# Mutating a minibinder against a PRELI/MSF1 domain

The surface this binder covers combines helices, strands and loops, with nonpolar side chains lying among charged ones. It belongs to a PRELI/MSF1 domain-containing protein from Clavicipitaceae, and the sequence shown may be just one domain of it.

Target sequence: MKVFSNSVTYNYSWDEVSTANWRKYGPWNNKSEHVIAVDTLSREVDPKTGILRTERLITCKQTAPDWIKTLMGTSMDVSYVFEASYVDPSNKTLTMVSQNLTWNNLVNVQEEVIYKPMGEHQTQFVQSARITALCGGWQRIKNSIEDTLVTRFKENAVKGREGFERVLEMSRIVFAEEKARQRQLM

Starting minibinder, 64 residues: MRKVIVFYAKFRRSRGGKGEESEEIKLPSHTPEYIRRLYYLILLQEAEAISDGNDDFRIYEELE

The two are predicted to dock like this:
């Protein structure tokens, strides 16, 4: 098992982050090209807590090296990820937990992302991922699979920060216009 | 039965899908205004990100 950990501070309020999150796979993010489909499977608000729970299926380009595809016995050109997200406005947290569906008998990848306020105008992003090769065989092969996937998380984290920063910057106008419209209606 | 506020979006998916799709967020009618406005913005942001420009947004009450 290998662990990837990452933390970023965004100079945007939690309200801005928690609303802009839903544009992160849209055309404003030029660093999400590897994500080719996002499908909402369910969305409900818990009437007791007000927490918005969303389940999504995320389809990505398969970027595993050919030697890993050969070991897995497949040439799939896409990978599928299940995501459950929780918007908790009372505690001002946005939590996303993700798990691989593709090759889940051979490797387990679990990711957790938490956004929470760091003051009135900043939001802390905390990311952790646990990667465990489940395939039989030599420990060296398992370590190589886990190391390859950790490297992919490191690369994606850099792109993810850059792409979401762009989304936040562009969505600030939409957020400000909507707040102005709501004040006029009050 | 109880009243809920429904934020509804109907749009044509521009990514990965075909035809018209709909998404909704249902809240108890007594949900605090801050939470209602936040979830309205969430739905608006998501629909604008994936729509090809033919959106139908509605806010209404219904009984559940």
């Amino acid at each position: 098992m290998k662990v990837f950990s990452n933390s970023v501070t965004y100079n945007y309020s939690w309200d801005e982050v928690s609303t802009a999150n839903w544009r992160k796979y849209g055309p404003w993010n030029n660093k999400s090209e590897h994500v080719i489909a996002v499908d909402t499977l369910s969305r409900e608000v818990d009437p007791k807590t007000g927490i918005l729970r969303t389940e999504r299926l995320i389809t990505c380009k398969q970027t595993a090296p050919d030697w890993i595809k050969t070991l897995m016995g497949t040439s799939m050109d896409v990978s599928y990820v299940f995501e459950a997200s929780y918007v908790d406005p009372s505690n001002k947290t946005l939590t996303m937990v993700s798990q691989n569906l593709t090759w889940n008998n051979l490797v387990n990848v679990q990711e957790e992302v938490i956004y929470k306020p760091m003051g009135e105008h900043q939001t802390q992003f905390v990311q952790s991922a646990r990667i465990t090769a489940l395939c039989g065989g030599w420990q060296r092969i398992k370590n190589s699979i886990e190391d390859t996937l950790v490297t992919r998380f490191k690369e994606n984290a850099v792109k993810g920060r850059e792409g979401f920063e762009r989304v936040l910057e562009m969505s600030r106008i939409v957020f400000a216009e909507e707040k102005a419209r709501q004040r006029q209606l009050m | 039965m109880r009243k809920v506020i429904v934020f509804y979006a109907k749009f044509r998916r521009s990514r990965g899908g075909k035809g018209e799709e709909s998404e909704e967020i249902k809240l108890p009618s007594h949900t605090p205004e801050y939470i209602r406005r936040l979830y309205y913005l969430i739905l608006l942001q998501e629909a604008e990100a994936i729509s090809d420009g033919n959106d139908d947004f509605r806010i209404y009450e219904e009984l559940e």

All structures and binding changes here are computed predictions, not laboratory observations. Each round mutates the reference, meaning the best design so far, and is judged against it. Mutations carry forward only when the variant becomes the new reference.

## The face of the binder's helix

Round 1 changes the binder by E46Y and E48K, and what follows is a predicted impairment of binding. In the reference, binder Glu46 rests against target Trp22 and forms salt bridges with target Arg43 and Arg56, while binder Glu48 pairs with target Arg23. The variant cannot be placed reliably, so its contacts are unknown. Removing acids and adding a lysine near arginines plausibly spoils the charge match, though neither mutation is isolated.

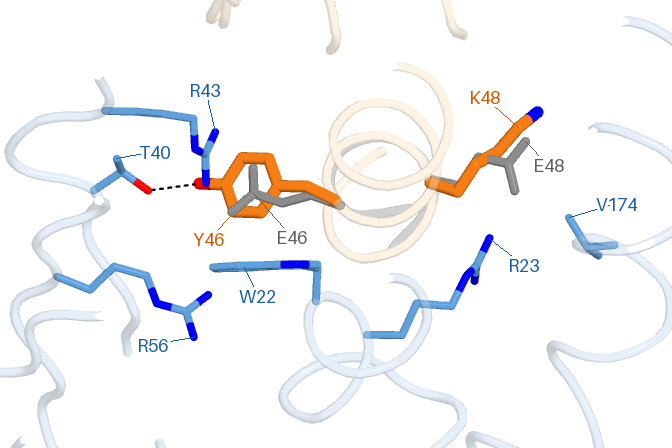
E46Y and E48K near target Trp22, Arg23, Arg43 and Arg56, with old side chains gray, new ones orange and target residues blue. Each close-up shows one of several predicted models, with close polar atoms joined by dashes; the text follows the consensus of the predictions, so the two can differ.

For the Y34T and Y39M variant of round 2, predicted binding strength shrinks sharply. Binder Tyr34 normally hydrogen-bonds to target Asp15. Binder Tyr39 nestles among target Val45, Leu52, Val87 and Pro89 and hydrogen-bonds to the target backbone. The variant's placement is again uncertain. Threonine lacks tyrosine's reach and methionine lacks its hydroxyl, so either loss could contribute.

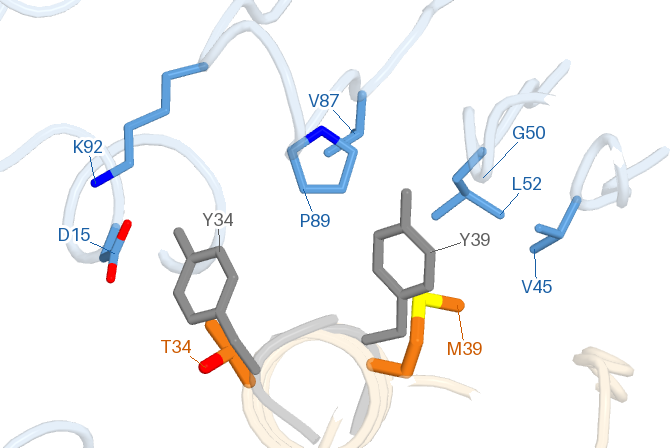
Y34T and Y39M, laid onto the reference pose, near target Asp15, Val45, Leu52, Val87 and Pro89.

The round 3 mutant, I35M, is classified as neutral for predicted affinity. Isoleucine touches Pro89 in a target loop, and methionine keeps that contact while also reaching target Gly50. The extra reach seems to count for little, and Ile35 stays in the binder.

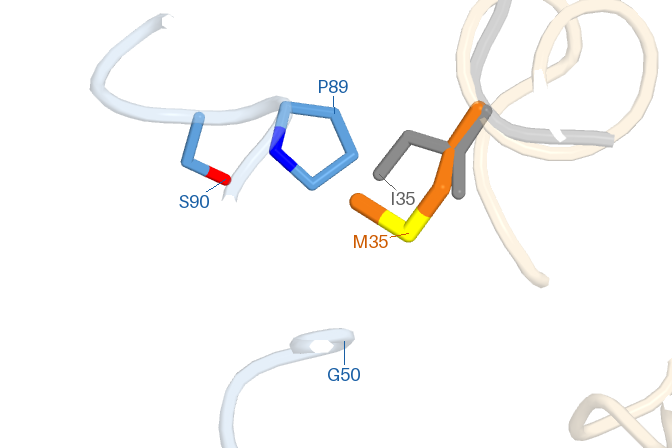
I35M beside target Gly50, Pro89 and Ser90.

In round 4, E46M looks like a step backward for predicted binding. Methionine still lies against target Trp22 and Arg43, but cannot form glutamate's salt bridges to target Arg43 and Arg56. Binder Ile25, Leu38 and Ile42 also lose some packing. Together with round 1, this suggests that the site prefers a negative charge.

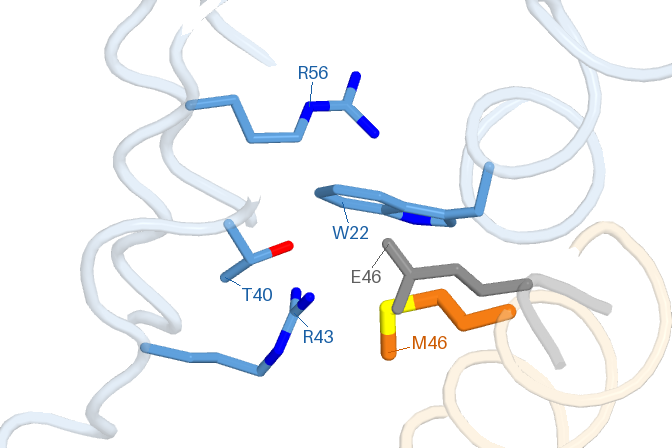
E46M with target Trp22, Thr40, Arg43 and Arg56.

Round 5 introduces I42Y, with no net effect on computed binding. Tyrosine retains isoleucine's contacts with target Thr19, Trp22, Leu52 and Val87 and adds a hydrogen bond to target Ser18. Binder Arg2 picks up target Pro47, but binder Leu38 and Tyr39 give up some packing. The gains and losses may cancel, and the reference stands.

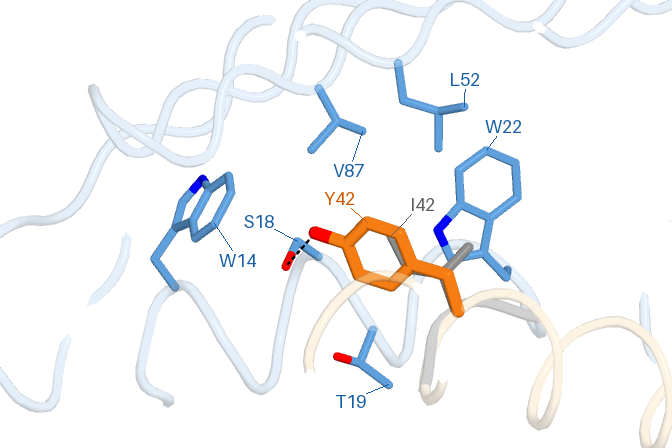
I42Y among target Ser18, Thr19, Trp22, Leu52 and Val87.

## The binder's second strand and its helix

For the E23L variant of round 6, predicted binding strength grows greatly. Glutamate, on the binder's second strand, forms a salt bridge with target Arg43, whereas leucine settles against target Thr40. Binder Glu48 also gains packing with target Arg23. One reading is that covering threonine's methyl group is worth more than an ion pair whose partners must shed water. E23L enters the reference.

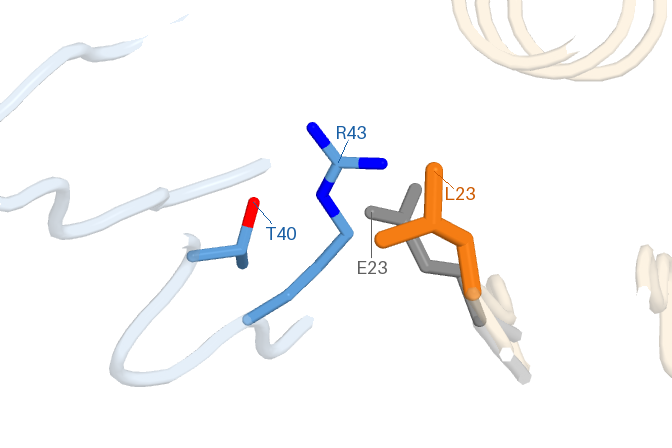
E23L next to target Thr40 and Arg43.

Round 7's mutant, L38A, is predicted to be strongly affinity-reducing. From the binder's helix, leucine spans target Trp14, Thr19 and Pro89, while alanine reaches only the proline. Binder Tyr34 trades target Asp15 for Pro89 and Ser90, and binder Leu41 loses target Thr19. The small side chain probably leaves a gap that unsettles its neighbors.

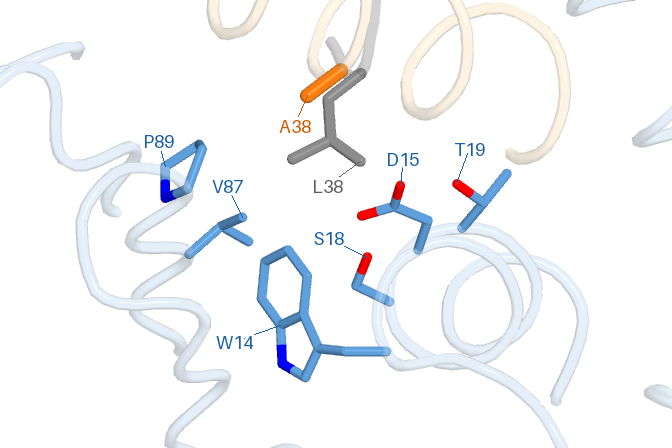
L38A facing target Trp14, Thr19 and Pro89.

Honestly, round 8's pairing of P28Y and R37K looks like a wash in the prediction. On the binder's strand, tyrosine touches target Pro47 just as proline does. On its helix, lysine stays with target Gln182 and adds target Met186. Other contacts come and go, including a lost hydrogen bond from binder Arg15 to target Val35. Neither mutation is kept.

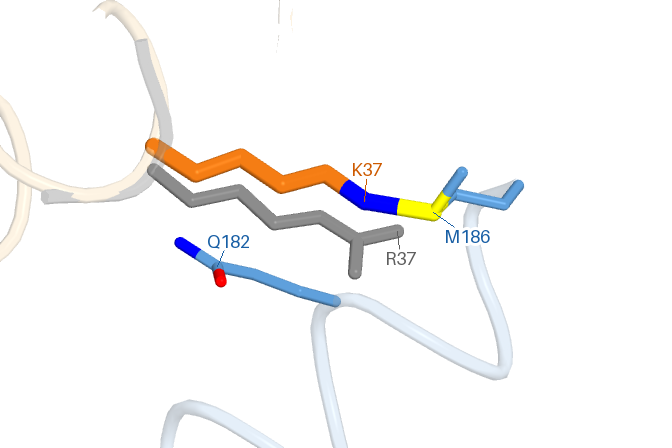
R37K alongside target Gln182 and Met186.

Round 9 alters the binder's helix by I35T and Q45N, and predicted binding is enhanced. Threonine keeps isoleucine's contact with target Pro89. Asparagine, like glutamine, hydrogen-bonds to target Arg23, but swaps packing against target Thr19 for a hydrogen bond to its backbone. Binder Tyr34 gains contact with target Pro89 and Lys92. Shorter side chains may let the helix seat better, although the credit cannot be divided. Both mutations join the reference.

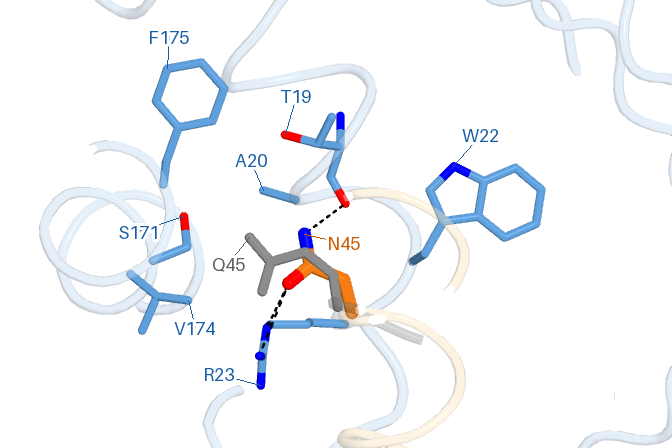
Q45N near target Thr19, Ala20, Trp22 and Arg23.

## The binder's loop and helix position 38

For the R15L variant of round 10, computed binding strength persists. In the binder's loop, arginine hydrogen-bonds to the backbone of target Tyr25 and Val35 and touches target Ile36. Leucine instead lies against target Tyr25, Ile36 and Val38. Nonpolar contact apparently makes up for the lost bonds, and the reference is unchanged.

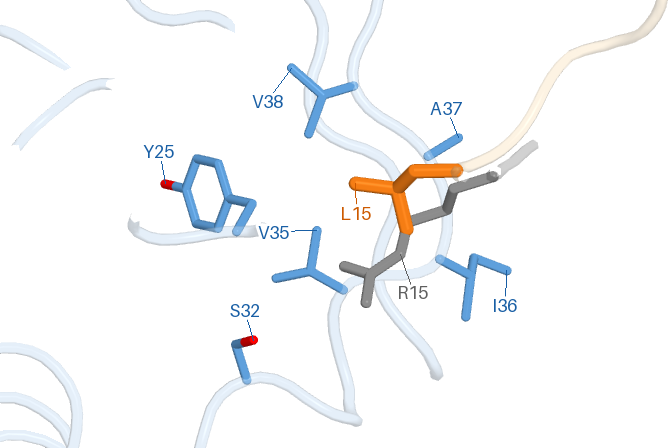
R15L with target Tyr25, Val35, Ile36 and Val38.

The round 11 mutant, L38F, is classed by the prediction as affinity-reducing. Phenylalanine keeps leucine's partners and adds target Asp15, Ser18 and Val87. However, binder Tyr34 loses target Lys92, binder Thr35 loses target Pro89, and binder Asn45 loses its bond to target Thr19. The ring seems to gain its contacts at the expense of the surrounding helix.

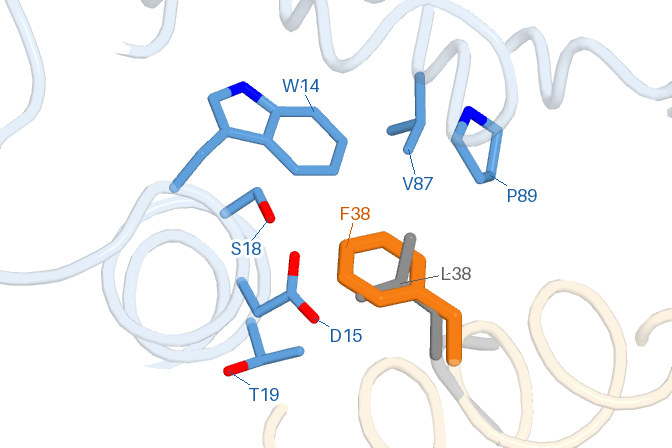
L38F among target Trp14, Asp15, Ser18, Thr19, Val87 and Pro89.

In round 12, R13L looks like a setback for modelled binding. Arginine forms a salt bridge with target Asp39 and a hydrogen bond to the backbone of target Val38, while leucine finds no lasting partner. The backbone bond between binder Gly16 and target Ile36 also disappears, suggesting that the arginine holds this loop against the target strand.

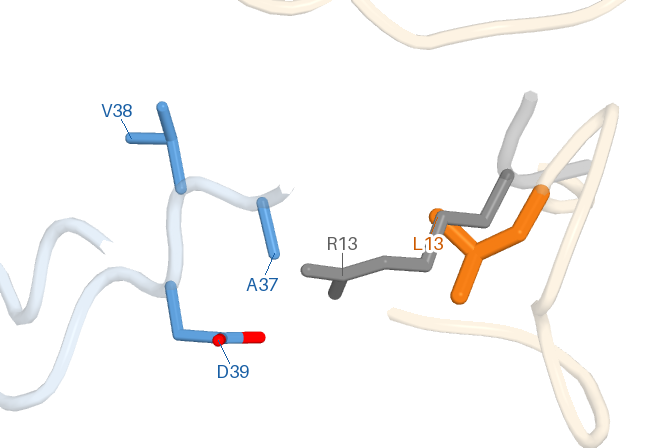
R13L beside target Ala37, Val38 and Asp39.

Round 13 brings R13Y and L23K, and predicted binding is impaired. Tyrosine makes none of arginine's contacts, and lysine replaces leucine's packing against target Thr40 with a hydrogen bond. Binder Arg15 and Gly16 let go of target Ile36, and binder Glu46 loses its bridge to target Arg56. The loop's losses echo round 12, but the lysine's share is unknown.

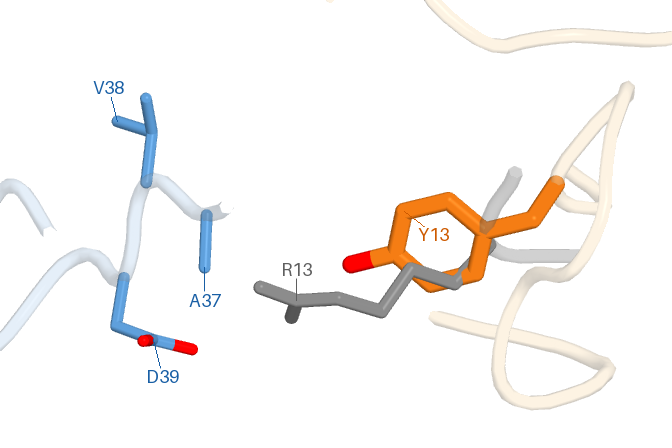
R13Y beside target Ala37, Val38 and Asp39.

For the L38Y variant of round 14, expected binding strength shrinks. Tyrosine keeps leucine's contacts, reaches target Val87 and hydrogen-bonds to target Ser18. Yet binder Tyr34 and Thr35 lose the same contacts as with phenylalanine. With alanine and both rings faring worse, the site appears to suit a medium-sized nonpolar side chain.

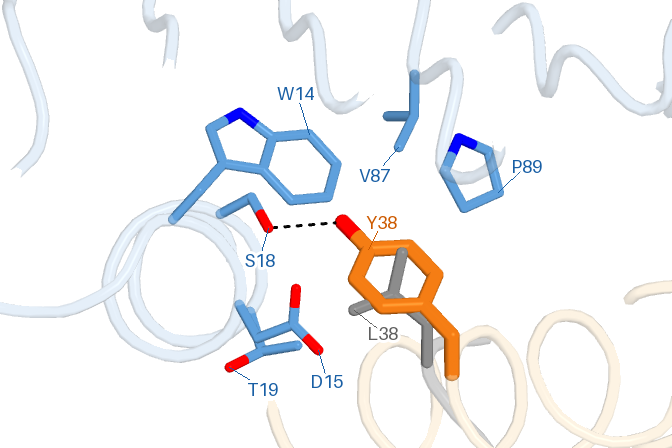
L38Y among target Trp14, Ser18, Thr19, Val87 and Pro89.

## The ends of the helix and the rim of the interface

Round 15's mutant, E33Q, is computed to be affinity-neutral. Glutamate, early in the binder's helix, touches target Met186, whereas glutamine makes no consistent contact. That touch seems dispensable, and the mutation is not kept.

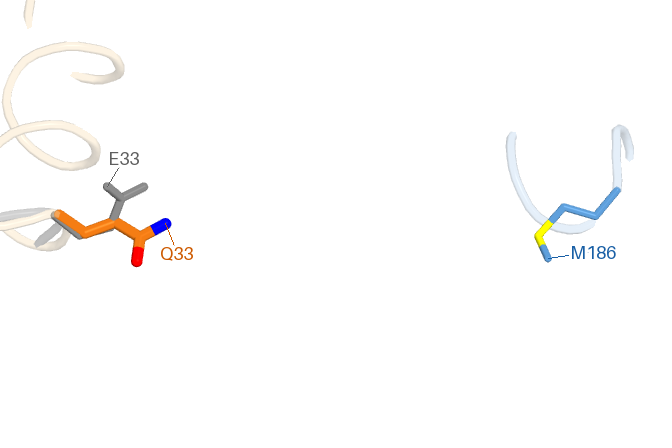
E33Q near target Met186.

In round 16, I50L looks like an improvement in predicted binding. At this late helix position, isoleucine has no stable contact with the target, but leucine meets target Val38. Binder Arg15 gains a hydrogen bond to target Ser32, while binder Ile25 loses target Arg43. Leucine is the same size but branches farther from the backbone, which may bring its methyl groups within reach of the valine. I50L enters the reference.

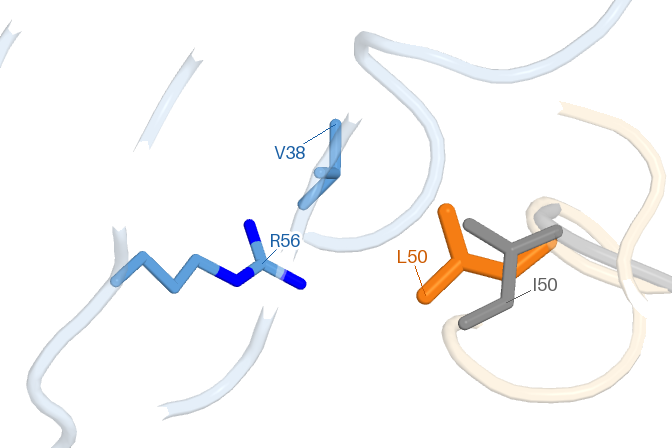
I50L with target Val38 and Arg56.

Round 17 changes the binder's first strand by R12Q, and no net effect on binding is predicted. Neither side chain engages the target steadily. A new hydrogen bond from binder Arg37 to the backbone of target Gln182 brings no evident benefit, so the reference stands.

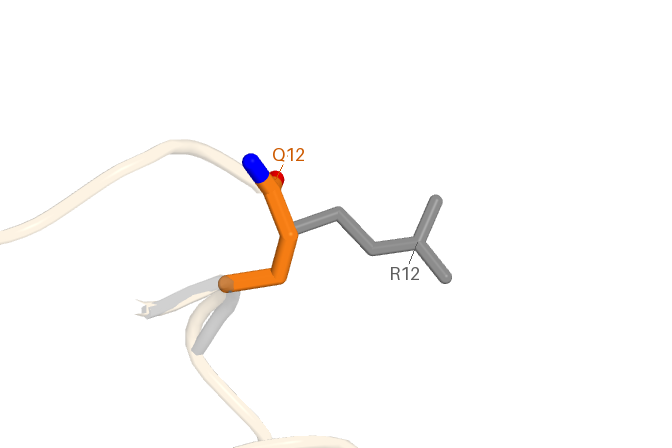
R12Q, with no target residue close enough to be drawn.

For the R15K and N54D variant of round 18, predicted binding strength holds level. Lysine preserves arginine's hydrogen bonds to the backbone of target Tyr25, Ser32 and Val35, plausibly because it too is a long, positively charged donor. Position 54, on the binder's third strand, has no persistent target contact before or after. Neither mutation is kept.

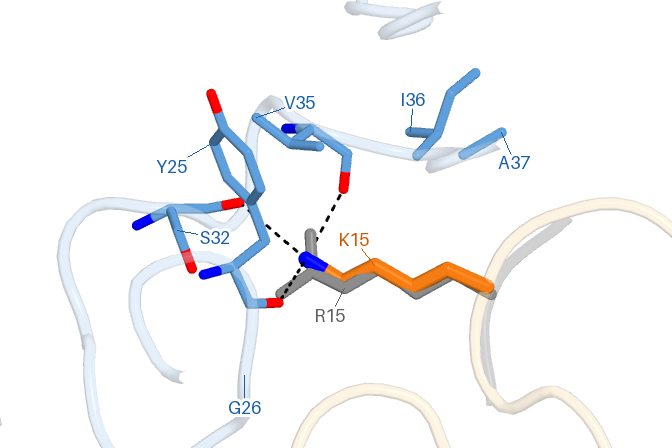
R15K near target Tyr25, Ser32, Val35 and Ile36.

## The whole interface

The best design carries E23L, I35T, Q45N and I50L. It is predicted to bind far better than the starting design, and its interface is modelled with confidence.

Final sequence: MRKVIVFYAKFRRSRGGKGEESLEIKLPSHTPEYTRRLYYLILLNEAEALSDGNDDFRIYEELE

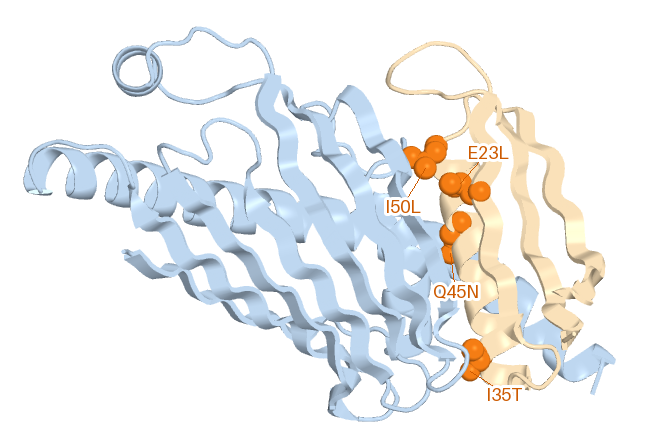
The final complex, with the target pale blue, the binder pale orange and side chains that differ from the start as orange spheres.

The predictions favor a binder helix with a closely fitted nonpolar face. Binder Leu38 covers target Trp14, Thr19 and Pro89, supported by binder Leu41 and Ile42, the latter tolerating tyrosine. Binder Tyr34 and Tyr39 combine packing with hydrogen bonds, although they are tested only together. The short polar residues Thr35 and Asn45 are likewise favored as a pair. Leucines at binder positions 23 and 50 suit Thr40 and Val38 on the target strand.

Charge is favored at particular sites: binder Arg13 opposite target Asp39, binder Glu46 opposite target Arg43 and Arg56, and possibly binder Glu48 opposite target Arg23. Binder positions 12, 15, 28, 33, 37 and 54 tolerate the substitutions tried. The predictions argue against removing the charge at 13 or 46, replacing both helix tyrosines at 34 and 39, or putting either a tiny side chain or an aromatic ring at 38.